# A helical minibinder against an FMN reductase-like protein

The target is an NADPH-dependent FMN reductase-like domain-containing protein. Its binding site combines a largely hydrophobic helical patch with neighbouring polar loops.

Target sequence: MKQITTIVAISGSLKSTSANTNILRAMAKIAPENISIKIVEGLDQLPHFNPEITEDILVVTHFRNQIKAADGVVFSTPEYAFGVPGVLKNALDWLVSSGELNDKPVAAISVSPMHTGGDKALASLLLTLSALGTNTTQNASLAIGAIKSKMNEAGEITNPETLQELNAVLTALLESIHPK

Starting binder, 93 residues: VLELEDDDDDGGDEEEVEERLRRQFRRIVFAYWARFEARLEREDDPSLSAAERAARRERRLAELAEEVARLLPRYRARKRRALRRVRARARAQ

Computed backbone of the complex, before any changes:
């Protein structure tokens, strides 16, 4: 029986044509056949986090179950003025109390048209993931700058160095999933 | 500090032991998050700008991350030790 490693991919951008989402699609395309990368849809459908709500909410339960079932998670975030986008922060808040990210192998990518690649948002995201007790490593993080020059008009990542960097992040994440 | 590391109960198979340990770790991380949020709320000041609030949040989050970073290796070591005992017992049977 062949084993499939399942990685869930989460984009912090709501735009359907986002460079952040296209980076995740590129990672999915370069992944080996035994690696399934599934991009989470409908992050904006999560209700605003409210810690007083204890009853089951179907969209939240579905989201939690996707993370629980995943062997690893990869995040891609743009950089906003005050760090991680609100939709991504809200999704992470829903995961704190239920603990699906505790000791979960994770990777984090920031993507920006600026040359810094959104490195401040990446640092903030990594801090949040560390505070959630995720299994993170330095090798599983990447800031991608000047993204417009690395992507064609269809949103495909064409830059060979960027594809190599994505592969390195994926490899580091897989090493956290299958240590040895 | 909430800590559950002196549990000698290795009963059950590997999956049951892992789930028990994960529940303990989850409780501690959640308690740390609750304390972090309570501190931010207690320290909130209406005169703070959005940038000042973000900077305070990030500083407190860094402190939380350091606490969890100290907890995580202990949790992993405890898990490795418990699983080694379960596997050794299974082989002896």
């Amino acid at each position: 029986m062949k084993q499939i490693t399942t990685i869930v991919a989460i984009s912090g951008s709501l735009k359907s044509t986002s460079a952040n989402t296209n980076i995740l699609r590129a990672m999915a395309k370069i992944a080996p056949e035994n690696i399934s990368i599934k991009i989470v849809e409908g992050l904006d459908q999560l209700p605003h986090f409210n810690p007083e709500i204890t009853e089951d909410i179907l969209v939240v339960t579905h989201f939690r179950n996707q993370i629980k079932a995943a062997d690893g998670v990869v995040f891609s975030t743009p950089e906003y003025a005050f760090g991680v986008p609100g939709v991504l922060k809200n999704a992470l808040d829903w995961l704190v109390s239920s603990g699906e990210l505790n000791d979960k192998p994770v990777a984090a990518i920031s993507v920006s048209p600026m040359h810094t690649g959104g490195d401040k948002a990446l640092a903030s995201l990594l801090l949040t993931l560390s505070a959630l007790g995720t299994n993170t490593t330095q090798n599983a993080s990447l800031a991608i700058g000047a993204i417009k020059s690395k992507m064609n008009e269809a949103g495909e990542i064409t830059n060979p160095e960027t594809l190599q960097e994505l592969n390195a992040v994926l490899t580091a994440l897989l090493e956290s999933i299958h240590p040895k | 500090v909430l800590e559950l590391e002196d549990d000698d109960d290795d009963g059950g198979d590997e999956e049951e032991v892992e789930e028990r340990l994960r529940r303990q770790f989850r409780r501690i991380v959640f308690a740390y998050w609750a304390r972090f949020e309570a501190r931010l709320e207690r320290e909130d000041d209406p005169s703070l700008s959005a940038a000042e609030r973000a900077a305070r949040r990030e500083r407190r989050l860094a402190e939380l991350a350091e606490e969890v970073a100290r907890l995580l290796p202990r949790y992993r070591a405890r898990k490795r030790r418990a699983l080694r005992r379960v596997r050794a017992r299974a082989r002896a049977q």

All structures and all rises or falls in affinity are computed, and none has been checked by experiment.

On binder helix 1, W33 lies against target V96, A131 and L132, while R26 and F30 meet the S97–G99 loop. On helix 2, L61, A62, L64, A65 and V68 cover the target's L127–A131 patch, and R76 and K79 form salt bridges with target D103. Each variant is built from and compared with the best design so far, called the parent.

## The L127 patch and the S97–G99 loop

R57Y+A62R raises predicted affinity sharply, and this variant becomes the parent. Y57 removes a positive charge beside target K89, while R62 keeps alanine's contact with target L127. Binder E37 no longer sits near the like-charged target D93, although R26 loses a hydrogen bond and F30 leaves target V96. Reduced repulsion is a plausible cause, but neither substitution is tested alone.

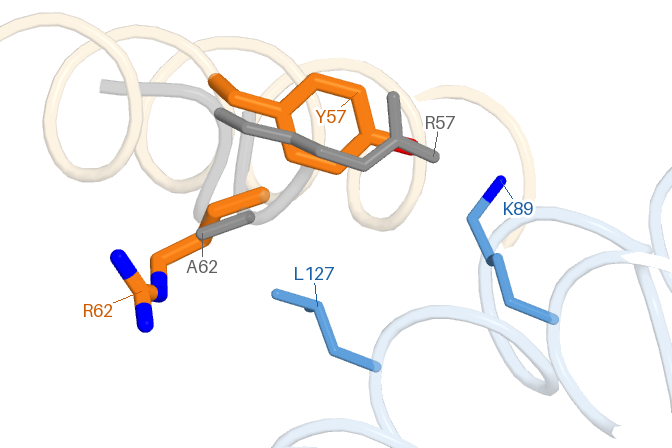
A62R and R57Y beside target K89 and L127, with old side chains gray, new ones orange and target residues blue. These views use one predicted model apiece and draw its polar contacts as dashes; the text follows the consensus of the predictions, so the two can differ.

With R26H+L61A, predicted affinity falls. H26 still rests on the target's S97–G99 loop and the smaller A61 still reaches L127. However, binder W33 loses its packing and backbone hydrogen bond with target A131, which may explain the decline.

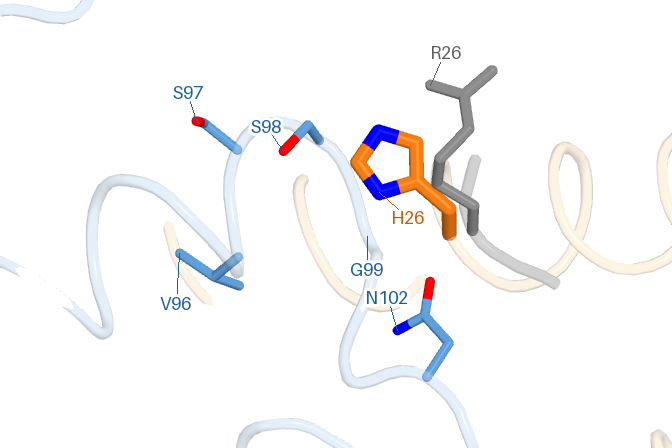
R26H beside target V96–G99 and N102.

Predicted affinity is also lower for F30R+L72K. R30 gains a hydrogen bond to the backbone of target S97, and K72 trades packing on D103 for one to the T134 backbone. These bonds may not repay the cost of drawing charged side chains out of water.

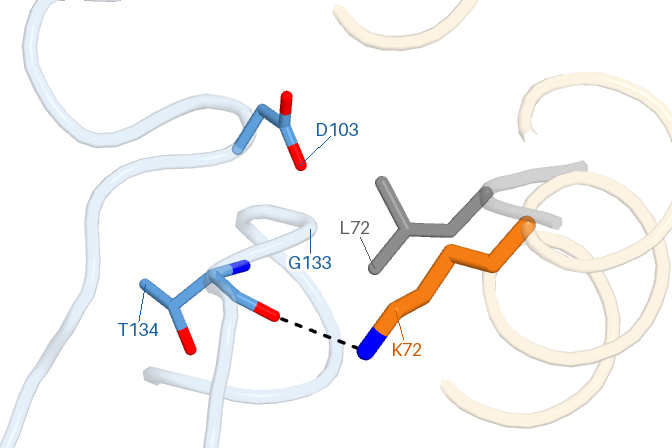
L72K near target D103, G133 and T134.

## The surface from L127 to the D103 loop

L61V+K79E lowers predicted affinity greatly, and no reliable binding pose emerges. Valine shortens a side chain touching target L127, and glutamate probably turns the salt bridge with target D103 into repulsion.

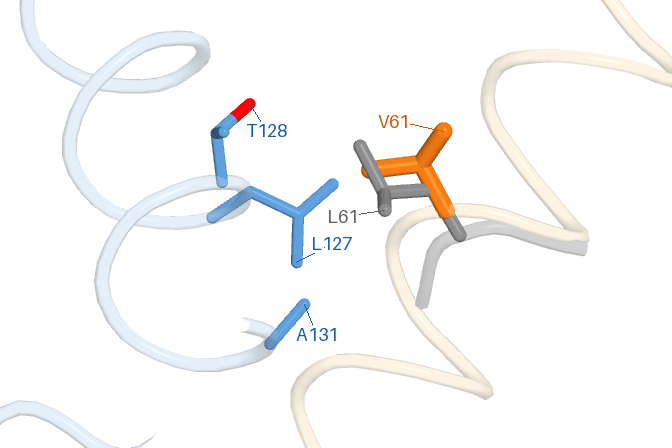
L61V overlaid on the parent's pose, near target L127, T128 and A131.

For R26M+L64E, predicted affinity again falls steeply, with the binder's placement uncertain. In the parent, R26 meets target S98 and G99, and L64 covers A131. A carboxylate would likely suit that nonpolar spot poorly, though methionine may also contribute.

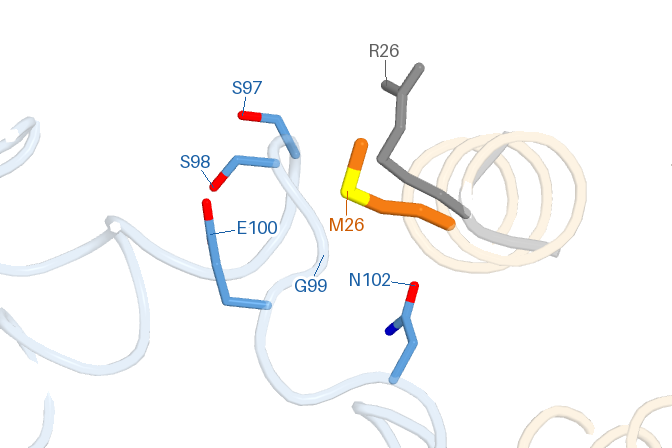
R26M overlaid on the parent's pose, beside target S97–E100 and N102.

V68T+L72F gives much lower predicted affinity. T68 adds a hydrogen bond to the backbone of target A131, and F72 touches N135 as well as D103. These gains do not explain the result; possible costs are a polar group in the hydrophobic patch and the return of binder E37 toward target D93.

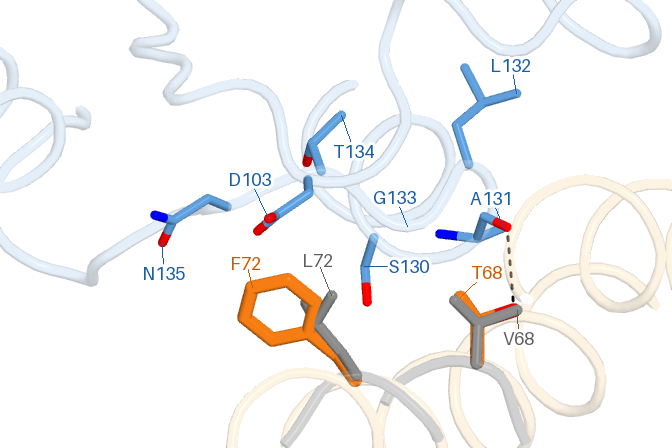
L72F and V68T with target D103 and S130–N135.

Predicted affinity falls far with Y57W+A65K+V68W+R76K. The binder adopts a different pose, with W57 against target F82 and K120, and both K65 and W68 on L127. K76 lacks arginine's links to target D103 and N135. The larger side chains at 65 and 68 may not fit the original arrangement.

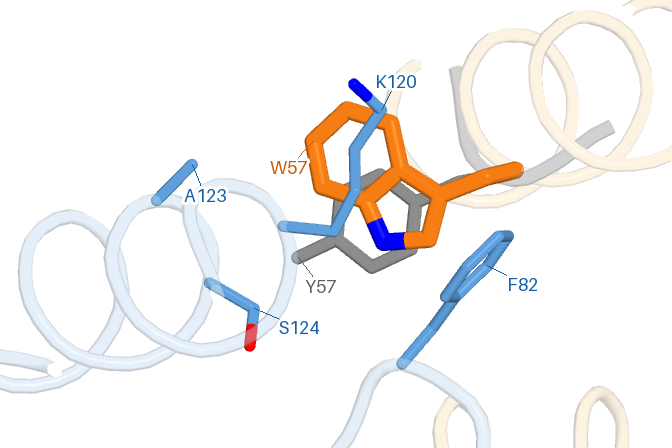
Y57W near target F82, K120, A123 and S124, with the parent overlaid on the variant's pose.

L61F+R62E+V68K+Y75M likewise lowers predicted affinity sharply, leaving no dependable pose. In the parent, L61 and R62 touch target L127, V68 touches A131, and Y75 touches D103. Burying lysine against A131 is one plausible penalty among several.

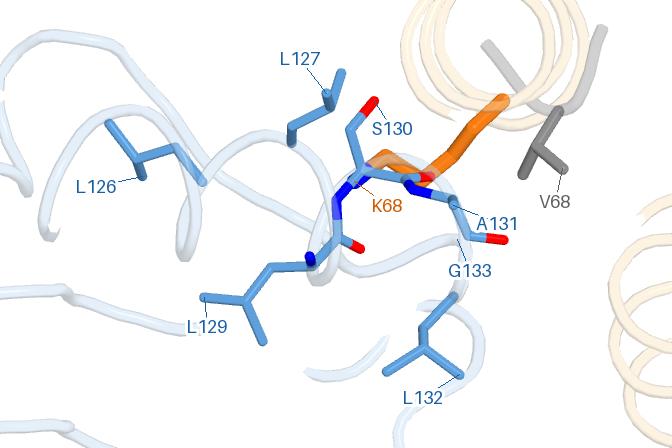
V68K overlaid on the parent's pose, beside target L126–G133.

## The polar rim and hydrophobic centre

With F25W+R26I+F30N+L61V, predicted affinity is much lower. W25 and V61 keep their target partners, I26 loses S98, and N30 hydrogen-bonds to the S97 backbone. Binder E37 gains a salt bridge with target K89 but also nears D93. Perhaps more importantly, W33 loses its hydrogen bond, and L72 and Y75 leave target D103.

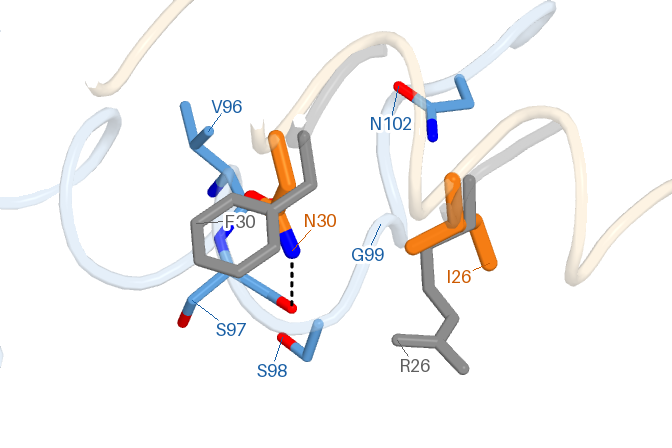
R26I and F30N along target V96–G99 and N102.

F30L+E58G+L61K+L72D brings a large fall in predicted affinity, and its pose cannot be assigned with confidence. In the parent's arrangement, K61 would face the hydrophobic target L127 and D72 the acidic D103. Glycine may also destabilize helix 2.

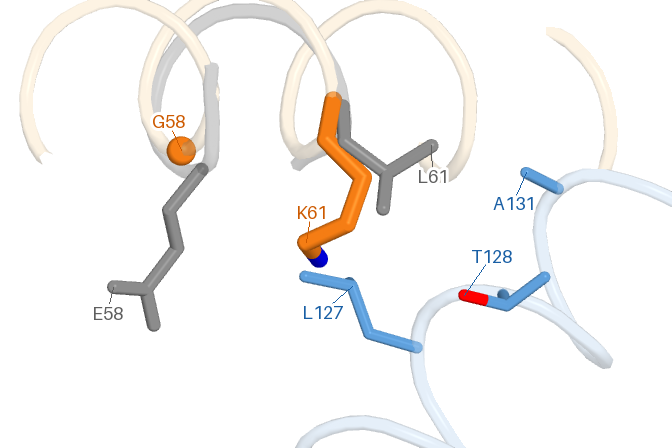
L61K and E58G overlaid on the parent's pose, near target L127, T128 and A131.

With E37Y+R59E+A69Q+L72Y, predicted affinity rises, and all four substitutions pass into the new parent. Two previously unengaged positions join the interface: Y37 lies against target F49 and D93 and hydrogen-bonds to D93, while Q69 bonds to the S130 backbone. Y72 keeps leucine's contact with target D103, adds a hydrogen bond to it and reaches N135. E59 makes no lasting contact. Tyrosine plausibly suits this rim because its ring packs while its hydroxyl donates to a carboxylate, but the individual contributions are unresolved.

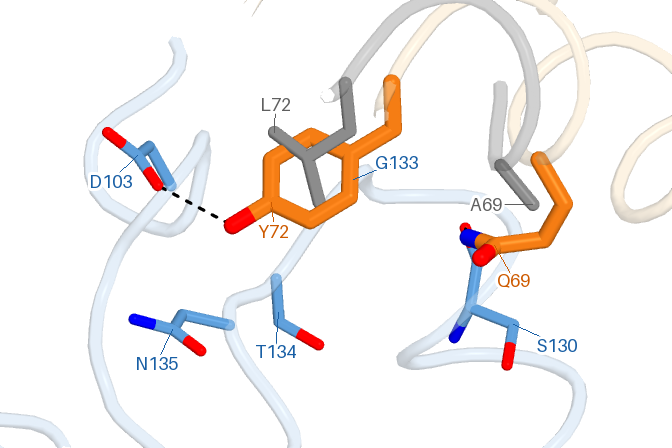
L72Y and A69Q with target D103, S130 and G133–N135.

## Around target N102 and S130

V29K+L64I lowers predicted affinity steeply. V29 only grazes target N102, A131 and L132, whereas K29 hydrogen-bonds to N102 and the V96 backbone and presses against L132. I64 retains the contact with A131. Partial burial of lysine, or isoleucine's weaker preference for helices, may outweigh the new bonds.

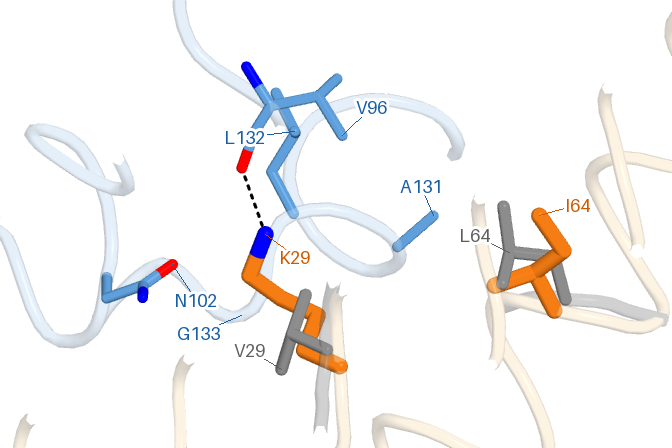
V29K and L64I among target V96, N102 and A131–G133.

Predicted affinity is far lower for R26H+R62H+A65K+Y72H. H26 gains hydrogen bonds to target S97 and N102, and H62 and K65 preserve existing contacts. H72 still bonds to target D103 but loses N135, while binder Q69 leaves S130 and F25 leaves G133. These losses at the rim may dominate.

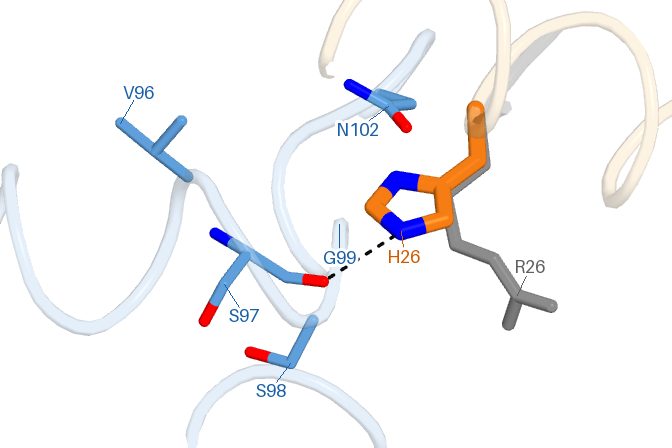
R26H with target V96–G99 and N102.

F25Q+Q69L also produces a large fall in predicted affinity. Q25 keeps target N102 but loses G133, and the leucine side chain cannot hydrogen-bond to S130. Binder Y72 and Y75 both disengage from target D103, and new contacts with K89, S124 and T128 apparently do not compensate.

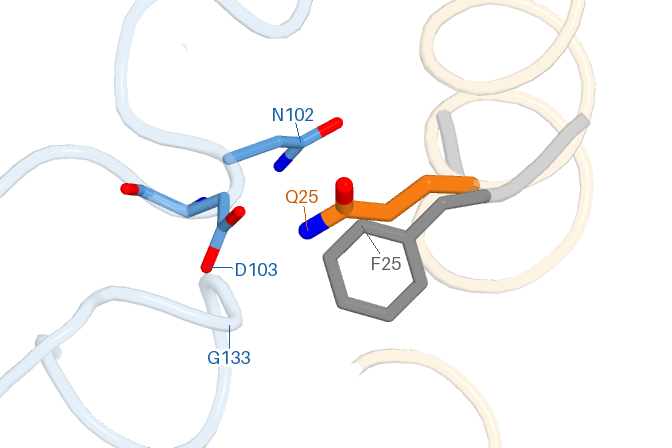
F25Q beside target N102, D103 and G133.

For L61E+Q69S, predicted affinity falls sharply, and no trustworthy pose is found. Glutamate puts a charge where leucine covered target L127 and T128, and serine is probably too short to reproduce glutamine's bond to S130.

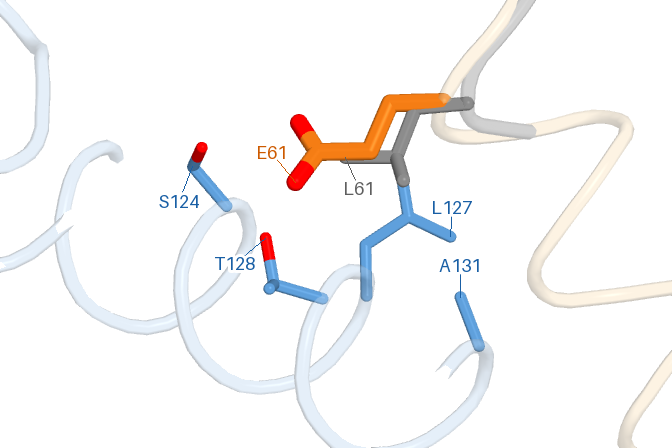
L61E overlaid on the parent's pose, near target S124, L127, T128 and A131.

## The whole interface

The best design carries E37Y+R57Y+R59E+A62R+A69Q+L72Y. Its predicted affinity is far higher than that of the starting binder, and its interface is modelled with confidence.

Final sequence: VLELEDDDDDGGDEEEVEERLRRQFRRIVFAYWARFYARLEREDDPSLSAAERAARYEERLRELAEEVQRLYPRYRARKRRALRRVRARARAQ

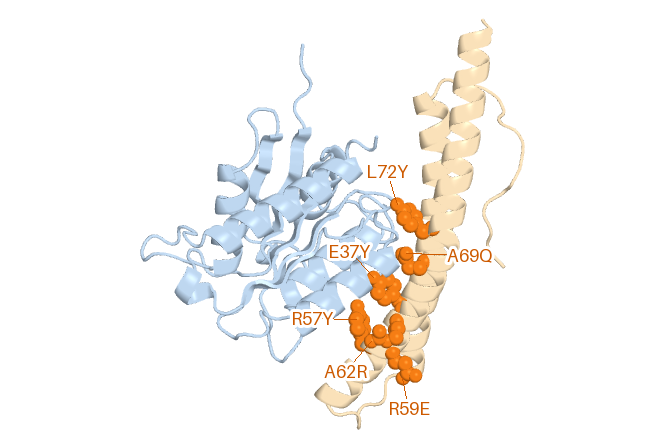
The final complex, with the target pale blue, the binder pale orange and side chains that differ from the start as orange spheres.

The predictions favor a nonpolar centre, with binder L61, L64 and the compact A65 and V68 over the target's L127–A131 patch. W33, never substituted here, covers target V96 and L132 and bonds to the A131 backbone. At the rim, they favor side chains that both pack and hydrogen-bond: Y37 at target D93, Q69 at S130 and Y72 at D103. Binder Y75 and the positive R76 and K79 further surround D103, while F25, R26 and F30 line the target's S97–N102 stretch and an uncharged residue occupies position 57 near K89.

The predictions disfavor charge or added bulk in the centre, like charges facing target K89, D93 or D103, and hydrogen bonds gained at the expense of hydrophobic side chains. Because every variant combines substitutions, these preferences for individual positions remain inferences.